The target is a DUF982 domain-containing protein from Rhizobium: MSDWTIPLHIRLPGQESPITVRGTGHAAALLAEKWPVTYGLAFENALASFAAVSEGELQADEAREAFIDAADAAGVRWSSEGEY

The starting binder is a nanobody, numbered sequentially along its chain: EVQLVESGGGLVQAGGSLRLFCAASGFSFSRYTMAWLRQAPGKRREWVADINPDGNTNYADSVKDRFTISRDNAKNTVSLQMNSLKPEDTAIYFCARIKFLSIGFVTYGEDDVRYWGQGTQVTVSS

A model of the two together, with the target as the first chain:
């Protein structure tokens, strides 16, 4: 499990409740199964970053950066604080 | 903590040379495209050169054949060799880390930069 130093709270389109993402594994599942945009540089960079973490080539918090970029590109709201 | 620290700037006569250095820390340096940008007084920041993890390089037309970007993944450094300097090259030069891991076919702009250094001044006098 590749936990992030600071969790991320996101709100997917069509979801009533925000989701707390604590690490790269959960983020990868969200991109694969629930993400509203499955193309573009930010989306592909997030996938590449998750793979790099699993291979020991990237730090988990660097994948968190990539996930945030994918959220911004997809119009997915996010917060690192508890308020949403 | 990500840090990018530039050095090597200074005052140089037109036609001269300078070599800029950027020391990087706090991230997986060998996995990211690194870049140099510059900002002249009263102008927008301008893309100068970039180098991807595989060593492939791109240059702005205005510096092509005069400047050479290079990287040393063992030392986590990026360098910019600047030859045949012109007064138009006068600017603050910034080291930058690009957001994306995999690239080599995308033209980058200022919006693609995640982290900036503080910059180093280059002044070319006639």
């Amino acid at each position: 499990m590749s936990d992030w130093t600071i969790p991320l709270h996101i709100r997917l389109p069509g979801q009533e409740s925000p989701i707390t993402v604590r690490g790269t594994g959960h983020a990868a599942a969200l991109l694969a199964e629930k993400w509203p945009v499955t193309y573009g540089l930010a989306f592909e960079n997030a996938l590449a970053s998750f793979a790099a973490v699993s291979e020991g080539e990237l730090q988990a918090d660097e994948a968190r950066e990539a996930f945030i970029d994918a959220a911004d590109a997809a119009g997915v709201r996010w917060s690192s604080e508890g308020e949403y | 903590e990500v840090q990018l620290v530039e050095s090597g700037g200074g005052l140089v006569q037109a036609g001269g040379s300078l070599r800029l250095f950027c020391a990087a820390s706090g991230f997986s340096f060998s996995r990211y495209t690194m870049a140099w940008l510059r900002q002249a007084p009263g102008k927008r920041r301008e893309w100068v050169a970039d180098i991807n993890p595989d060593g492939n390089t791109n240059y702005a037309d205005s510096v092509k054949d005069r400047f050479t970007i290079s990287r040393d993944n063992a030392k986590n450094t990026v360098s910019l060799q600047m030859n045949s300097l012109k007064p138009e090259d006068t600017a603050i030069y910034f080291c930058a880390r690009i957001k994306f891991l995999s690239i080599g076919f995308v033209t980058y702009g200022e919006d693609d930069v995640r982290y900036w250094g503080q910059g180093t001044q280059v002044t070319v006098s006639s």

The site is mostly helical. Target residues Leu41, Asn45, Ala48 and Ser49, with Leu58 from a loop, form an uncharged surface, while Glu62, Glu65 and Asp69 form an acidic one. The nanobody meets them with its CDR1 and CDR3 loops.

All structures and binding effects here are computed, not measured. Each variant is built on the best design so far, called the template, and compared with it.

We begin with Tyr32→Asn in CDR1 and Arg114→His in CDR3. Tyr32 lies against the target's Leu58 and Glu62, hydrogen-bonding to the latter, and Arg114 forms a salt bridge with target Asp69. The binder bearing these mutations is predicted to fall far short of the template. No reliable bound pose emerges, perhaps because the shorter side chains cannot reach their acidic partners.

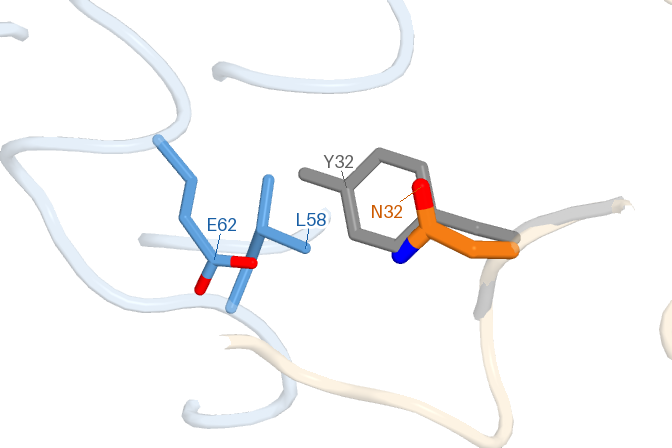
Tyr32→Asn overlaid on the template's pose, with the old side chain gray, the new one orange, and target Leu58 and Glu62 blue. Only one of the repeated predictions is pictured each time, with dashes for its possible hydrogen bonds; the text counts only contacts that most of the models share.

Next come Arg31→Gln in CDR1 and Leu101→Ser in CDR3. Both original residues touch target Leu58, and Leu101 also covers Ala48 and Ser49 while its backbone hydrogen-bonds to Asn45. With these mutations introduced, predicted affinity falls sharply. The binder's placement becomes uncertain, and serine is plausibly too small and polar to cover that surface.

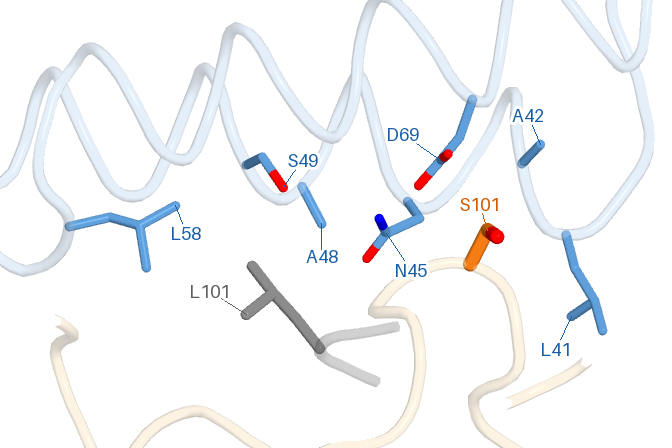
Leu101→Ser overlaid on the template's pose, near target Asn45, Ala48, Ser49 and Leu58.

Here we examine Phe100→Val and Arg114→Lys, both in CDR3. Phe100 rests on the target's Leu41, Ala42 and Asn45, and Arg114 pairs with Asp69. Modelled binding is greatly diminished, with no dependable pose. Valine offers less surface than the ring, and lysine keeps arginine's charge without its hydrogen-bonding geometry, so either could be responsible.

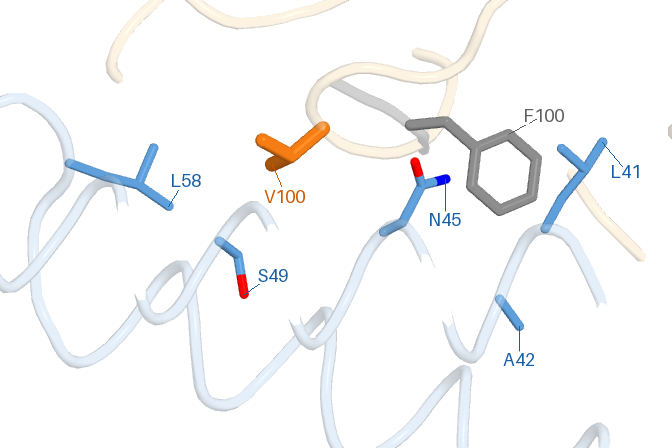
Phe100→Val beside target Leu41, Ala42 and Asn45.

Now consider Ser28→Tyr in CDR1 with Arg97→Asn in CDR3. Ser28 touches target Leu58 and hydrogen-bonds to Glu62 through backbone and side chain, while Arg97 forms a salt bridge with Glu65. This binder is predicted to underperform the template by a wide margin. Its pose is unresolved, so crowding by tyrosine and loss of the charge pair remain only possible explanations.

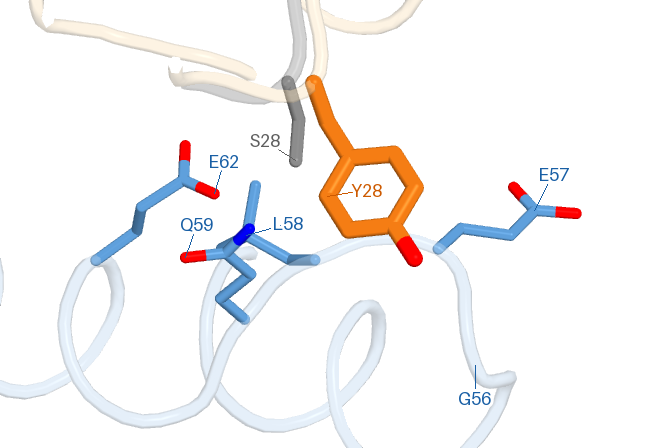
Ser28→Tyr among target Glu57, Leu58, Gln59 and Glu62.

Tyr32→Val and Tyr115→Lys replace residues with similar jobs: Tyr32 leans on and hydrogen-bonds to target Glu62, and Tyr115, in CDR3, does likewise with Glu65. With both introduced, computed affinity drops steeply, and the binder cannot be placed with confidence. Neither replacement offers a ring tipped with a hydroxyl, which may be what suits these glutamates.

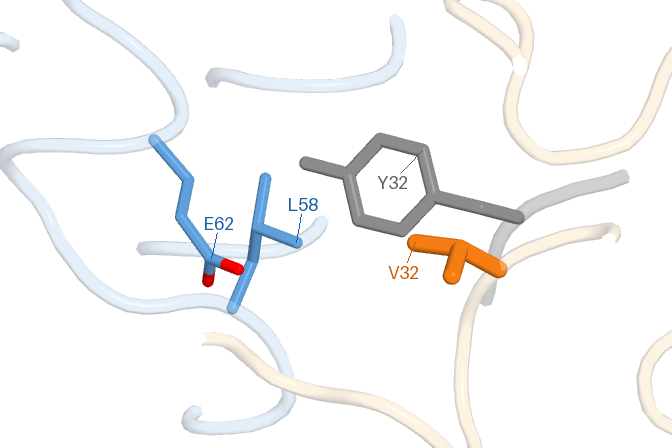
Tyr32→Val with target Leu58 and Glu62.

Take Ser28→Thr with Leu101→Ile. Ser28 contacts the target's Leu58 and Glu62, and Leu101 spans Asn45, Ala48, Ser49 and Leu58. Predicted binding is enhanced, and this variant becomes the template. Thr28 keeps the hydrogen bonds to Glu62 but leaves Leu58, Ile101 keeps leucine's partners, and binder Phe100 loses target Ala42. These contacts do not explain the gain. Both new side chains branch at the β-carbon, which might steady the loops.

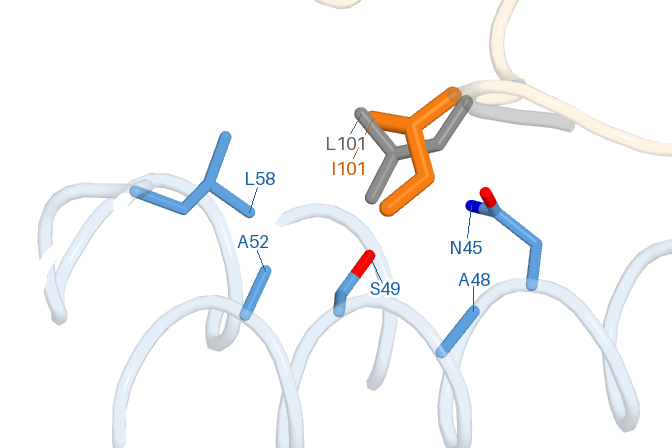
Leu101→Ile with target Asn45, Ala48, Ser49, Ala52 and Leu58.

The next variant carries Tyr32→Thr and Arg114→Gln. In this template Tyr32 touches target Leu58 and hydrogen-bonds to Glu62, while Arg114 lies along Glu65 and pairs with Asp69. The binder is predicted to perform far below the template, and no trustworthy pose is found. Polarity alone apparently cannot replace tyrosine's reach, arginine's charge, or both.

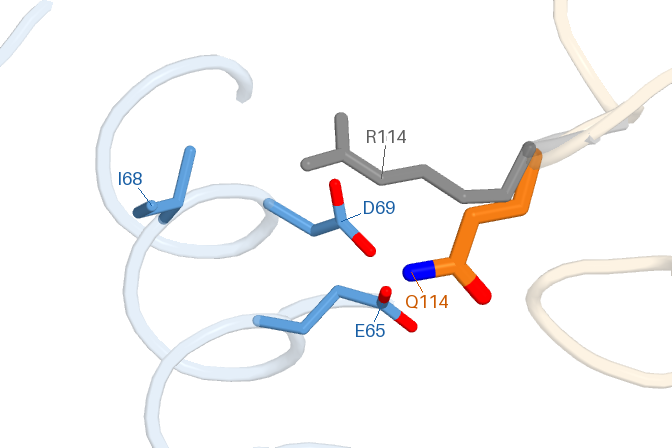
Arg114→Gln overlaid on the template's pose, near target Glu65, Ile68 and Asp69.

Within CDR3, Lys99→Val is paired with Ile101→Leu. Both template residues hydrogen-bond through their backbones to target Asn45; Lys99 also touches Asp69, and Ile101 covers Ala48, Ser49 and Leu58. With this pair introduced, predicted affinity falls greatly, and the pose is uncertain. Since Leu101 supported a pose in the starting design, removing a positive charge near Asp69 probably contributes.

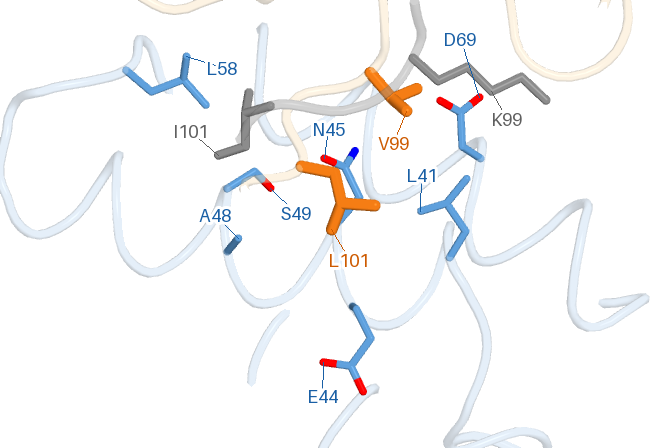
Ile101→Leu and Lys99→Val with target Asn45, Ala48, Ser49, Leu58 and Asp69.

Here Arg97→Leu and Tyr115→Phe are examined. Both template residues engage target Glu65, the arginine by a salt bridge and the tyrosine by packing and a hydrogen bond. Modelled binding is diminished. Neither replacement holds a lasting contact with the target, presumably because neither side chain can donate a hydrogen bond to a carboxylate.

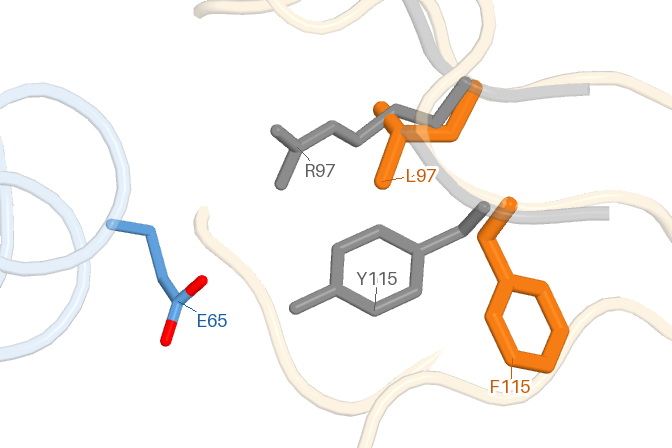
Tyr115→Phe and Arg97→Leu around target Glu65.

Lys99→Arg and Phe100→Tyr alter neighbours in CDR3. Lys99 contacts the target's Asn45 and Asp69, and Phe100 rests on Leu41 and Asn45. The binder bearing both is predicted to outperform the template, and replaces it. Arg99 gives up the backbone bond to Asn45 but forms a salt bridge with Asp69, while Tyr100 keeps the ring's contacts. The new charge pair is the likelier cause, though the mutations are not tested separately.

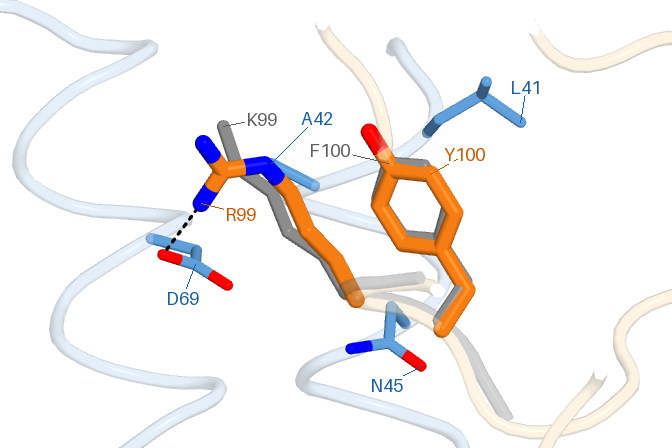
Phe100→Tyr and Lys99→Arg with target Leu41, Ala42, Asn45 and Asp69.

Further along CDR3 are Ser102→Leu and Ile103→Tyr. Ser102 has no consistent partner, and Ile103 touches target Asn45. With these introduced, predicted affinity rises, and both join the template. Leu102 settles against the target's Leu41, Glu44, Asn45 and Ala48, with a backbone hydrogen bond to Asn45, whereas Tyr103 makes no lasting contact. Leucine's added coverage of the helix probably outweighs the contact lost next door.

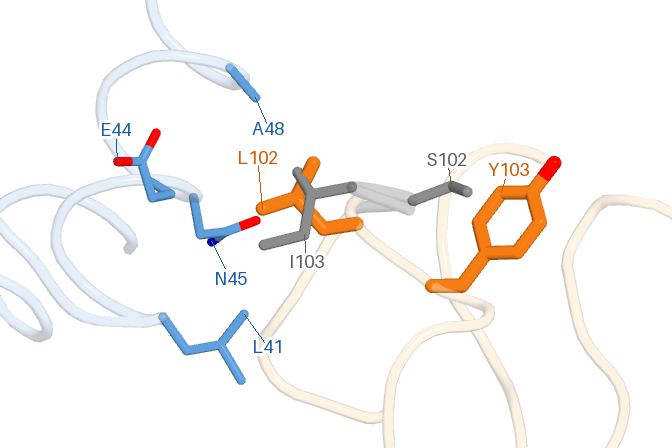
Ser102→Leu and Ile103→Tyr with target Leu41, Glu44, Asn45 and Ala48.

We turn to Thr28→Ser and Leu102→Arg. Thr28 hydrogen-bonds to target Glu62, and Leu102 holds the helix contacts just described. Computed binding is weakened. Ser28 bonds as threonine does. Arg102 touches Ala48 and forms a salt bridge with Glu44 but loses Leu41 and Asn45, although binder Arg99 gains a backbone bond to Asn45. An added charge pair seems not to repay the lost packing.

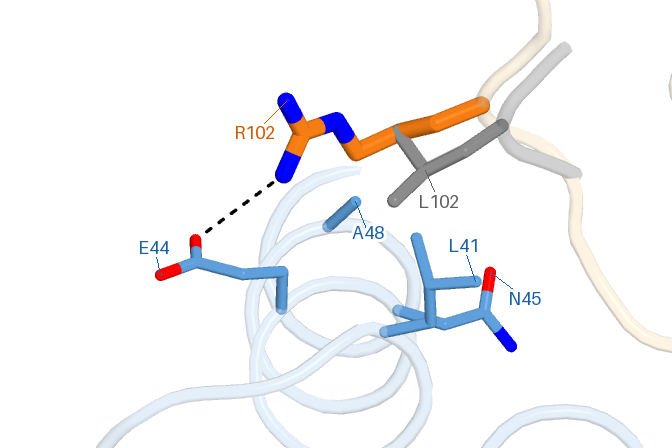
Leu102→Arg with target Leu41, Glu44, Asn45 and Ala48.

Another variant combines Arg97→Phe and Ile101→Gln. Arg97 pairs with target Glu65, and Ile101 sits over Ala48, Ser49 and Leu58. This binder is predicted to trail the template badly, and it has no well-defined pose. The earlier variant with Leu97 also lost the salt bridge yet suffered less, which suggests an extra cost from polar Gln101 or bulky Phe97.

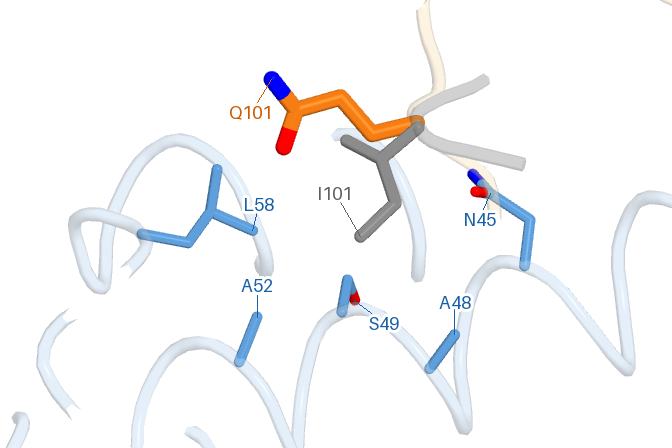
Ile101→Gln with target Asn45, Ala48, Ser49, Ala52 and Leu58.

Thr28→Asn comes with Ile101→Leu. Thr28 bonds to target Glu62 through side chain and backbone, and Ile101 covers Ala48, Ser49 and Leu58. With both in place, modelled affinity falls sharply. Asn28 keeps the backbone bond, but its side chain turns to the backbone of target Glu57. Leu101 loses Ala48, binder Arg31 leaves Leu58, and binder Arg99 adds packing against Asp69. The result fits a preference for β-branching at one or both mutated positions.

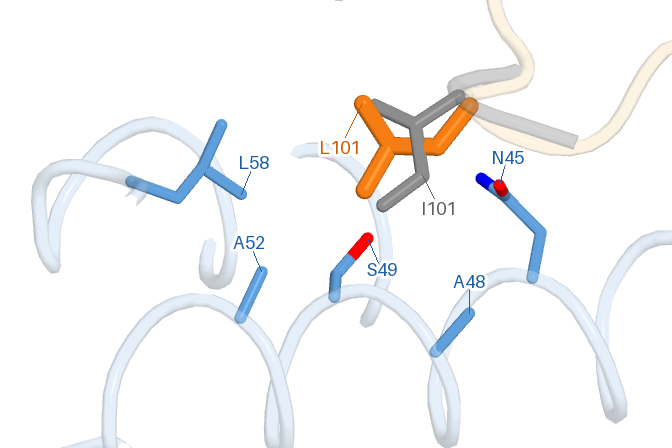
Ile101→Leu with target Asn45, Ala48, Ser49, Ala52 and Leu58.

Here we examine Arg31→Tyr in CDR1 and Phe105→Ala in CDR3. Arg31 touches target Leu58, and Phe105 touches Leu41. Predicted binding is essentially unaffected, so the template stays. Tyr31 lies against the target's Glu57 and Leu58 and hydrogen-bonds to Glu57, while Ala105 has no stable contact and binder Tyr32 loses Leu58. Gains and losses may cancel, or neither position may matter much.

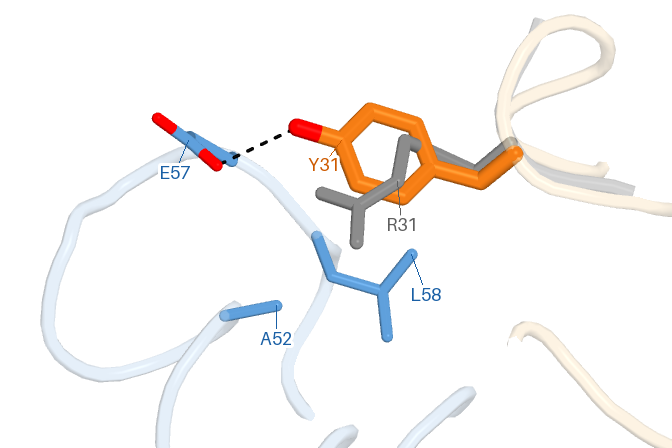
Arg31→Tyr with target Ala52, Glu57 and Leu58.

Ile101→Asn and Leu102→Val change residues that together cover the target's uncharged surface from Leu41 to Leu58, each with a backbone bond to Asn45. The binder bearing them is predicted to do far worse than the template. No convincing pose results, plausibly because a polar amide and a shorter aliphatic side chain bury too little of that surface.

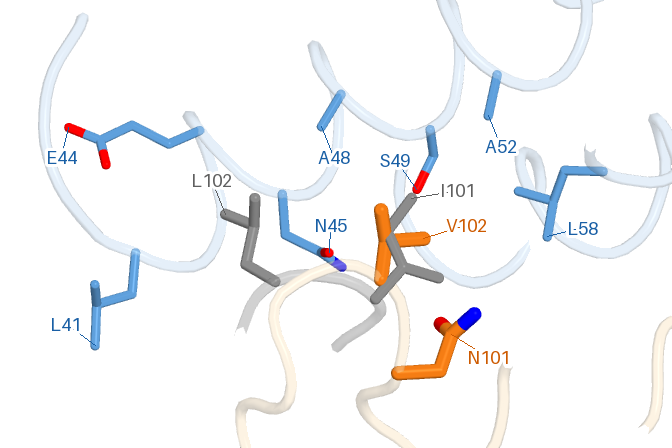
Leu102→Val and Ile101→Asn with target Leu41, Glu44, Asn45, Ala48, Ser49 and Leu58.

Ile101→Asn is then paired with Leu102→Phe, starting from the same contacts around target Asn45 and Ala48. With these introduced, computed affinity drops greatly. Asn101 only grazes Asn45, and Phe102 scarcely reaches Leu41. Elsewhere in the binder, Arg99 and Tyr100 add packing against target Asp69 and Ala42 respectively, and Arg31 leaves Leu58. Asn101, shared with the previous variant, is the natural suspect, although position 102 may also need leucine's shape.

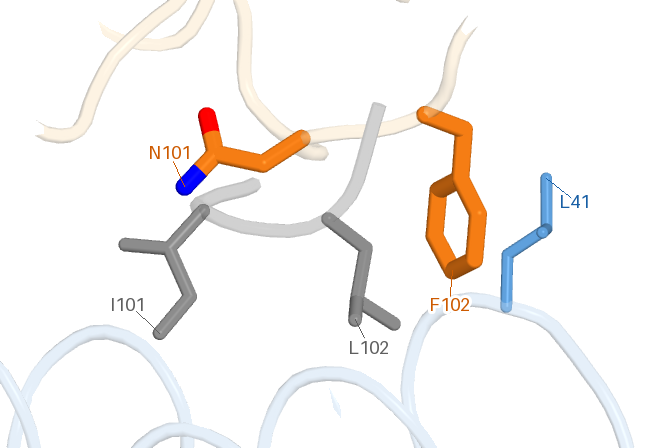
Leu102→Phe and Ile101→Asn near target Leu41, with the template overlaid on the variant's pose.

Consider Tyr32→Phe and Arg99→Tyr. Tyr32 rests on the target's Leu58 and Glu62 and hydrogen-bonds to Glu62, while Arg99 pairs with Asp69. Predicted binding is strongly diminished, and the pose shifts. Phe32 keeps the packing without the hydrogen bond, and Tyr99 lies on Leu41 and Asn45. Binder Tyr100 moves from there to target Ala48 and Ala52, bonding to Asn45 by its backbone, and binder Ile101 loses Ser49. The lost polar links may be what holds the loops in register.

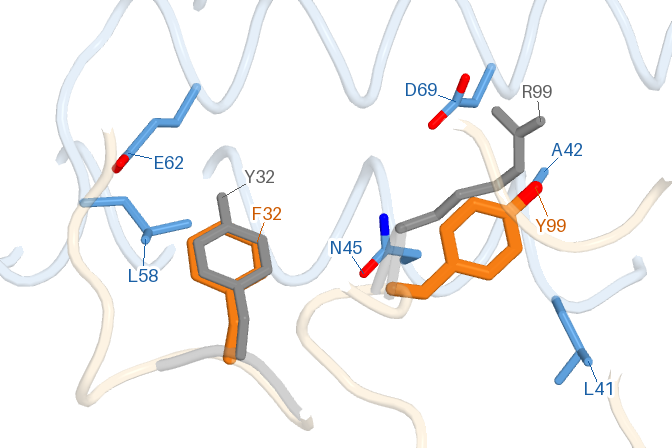
Arg99→Tyr and Tyr32→Phe with target Leu41, Asn45, Leu58, Glu62 and Asp69.

Now take Ile101→Met and Leu102→Lys. Ile101 covers the target's Ala48, Ser49 and Leu58, and Leu102 covers Leu41, Glu44, Asn45 and Ala48. This binder is predicted to underperform the template severely. Met101 retains isoleucine's contacts and binder Arg99 gains a backbone bond to Asn45, but Lys102 finds no lasting partner. Lost leucine packing is the likeliest reason, though methionine's flexibility may add to the cost.

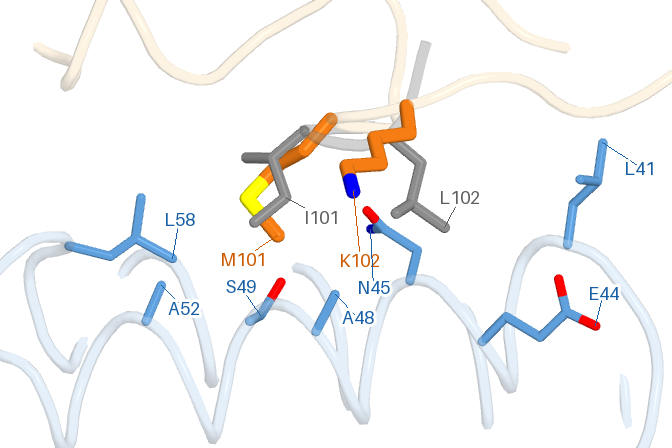
Ile101→Met and Leu102→Lys with target Leu41, Glu44, Asn45, Ala48, Ser49 and Leu58.

The best design overall carries Ser28→Thr, Lys99→Arg, Phe100→Tyr, Leu101→Ile, Ser102→Leu and Ile103→Tyr. It is predicted to bind far better than the starting nanobody, with a confidently modelled interface.

Its sequence is: EVQLVESGGGLVQAGGSLRLFCAASGFTFSRYTMAWLRQAPGKRREWVADINPDGNTNYADSVKDRFTISRDNAKNTVSLQMNSLKPEDTAIYFCARIRYILYGFVTYGEDDVRYWGQGTQVTVSS

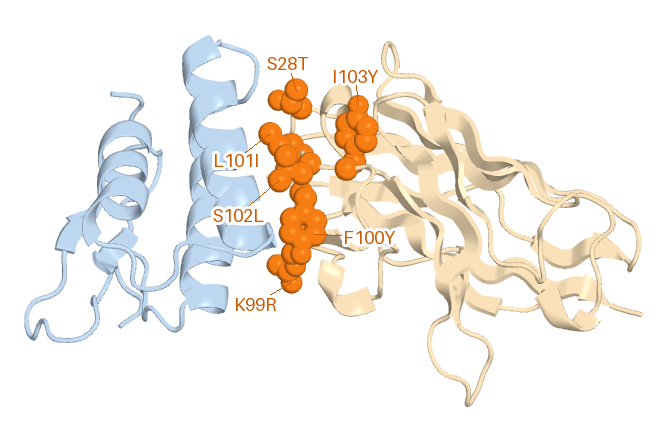
The final complex, with the target pale blue, the binder pale orange, and side chains that differ from the start as orange spheres.

Because every variant changes a pair of residues, the preferences of single positions are inferences. On the target's uncharged surface, the predictions favor a hydrophobic stretch of CDR3: an aromatic ring at 100 against Leu41 and Asn45, isoleucine at 101 over Ala48, Ser49 and Leu58, and leucine at 102 along the helix. The backbones of 101 and 102 satisfy target Asn45. Binder positions 31 and 105 appear more tolerant, at least when changed together.

On the acidic surface, the predictions favor hydroxyl groups and arginines. The binder's Thr28 and Tyr32 serve target Glu62, its Arg97 and Tyr115 serve Glu65, and its Arg99 and Arg114 serve Asp69. The changes to avoid, by the same predictions, are removing those hydroxyls or arginines, placing a polar side chain at 101, and trading Leu102 for a positive charge, even with target Glu44 within reach.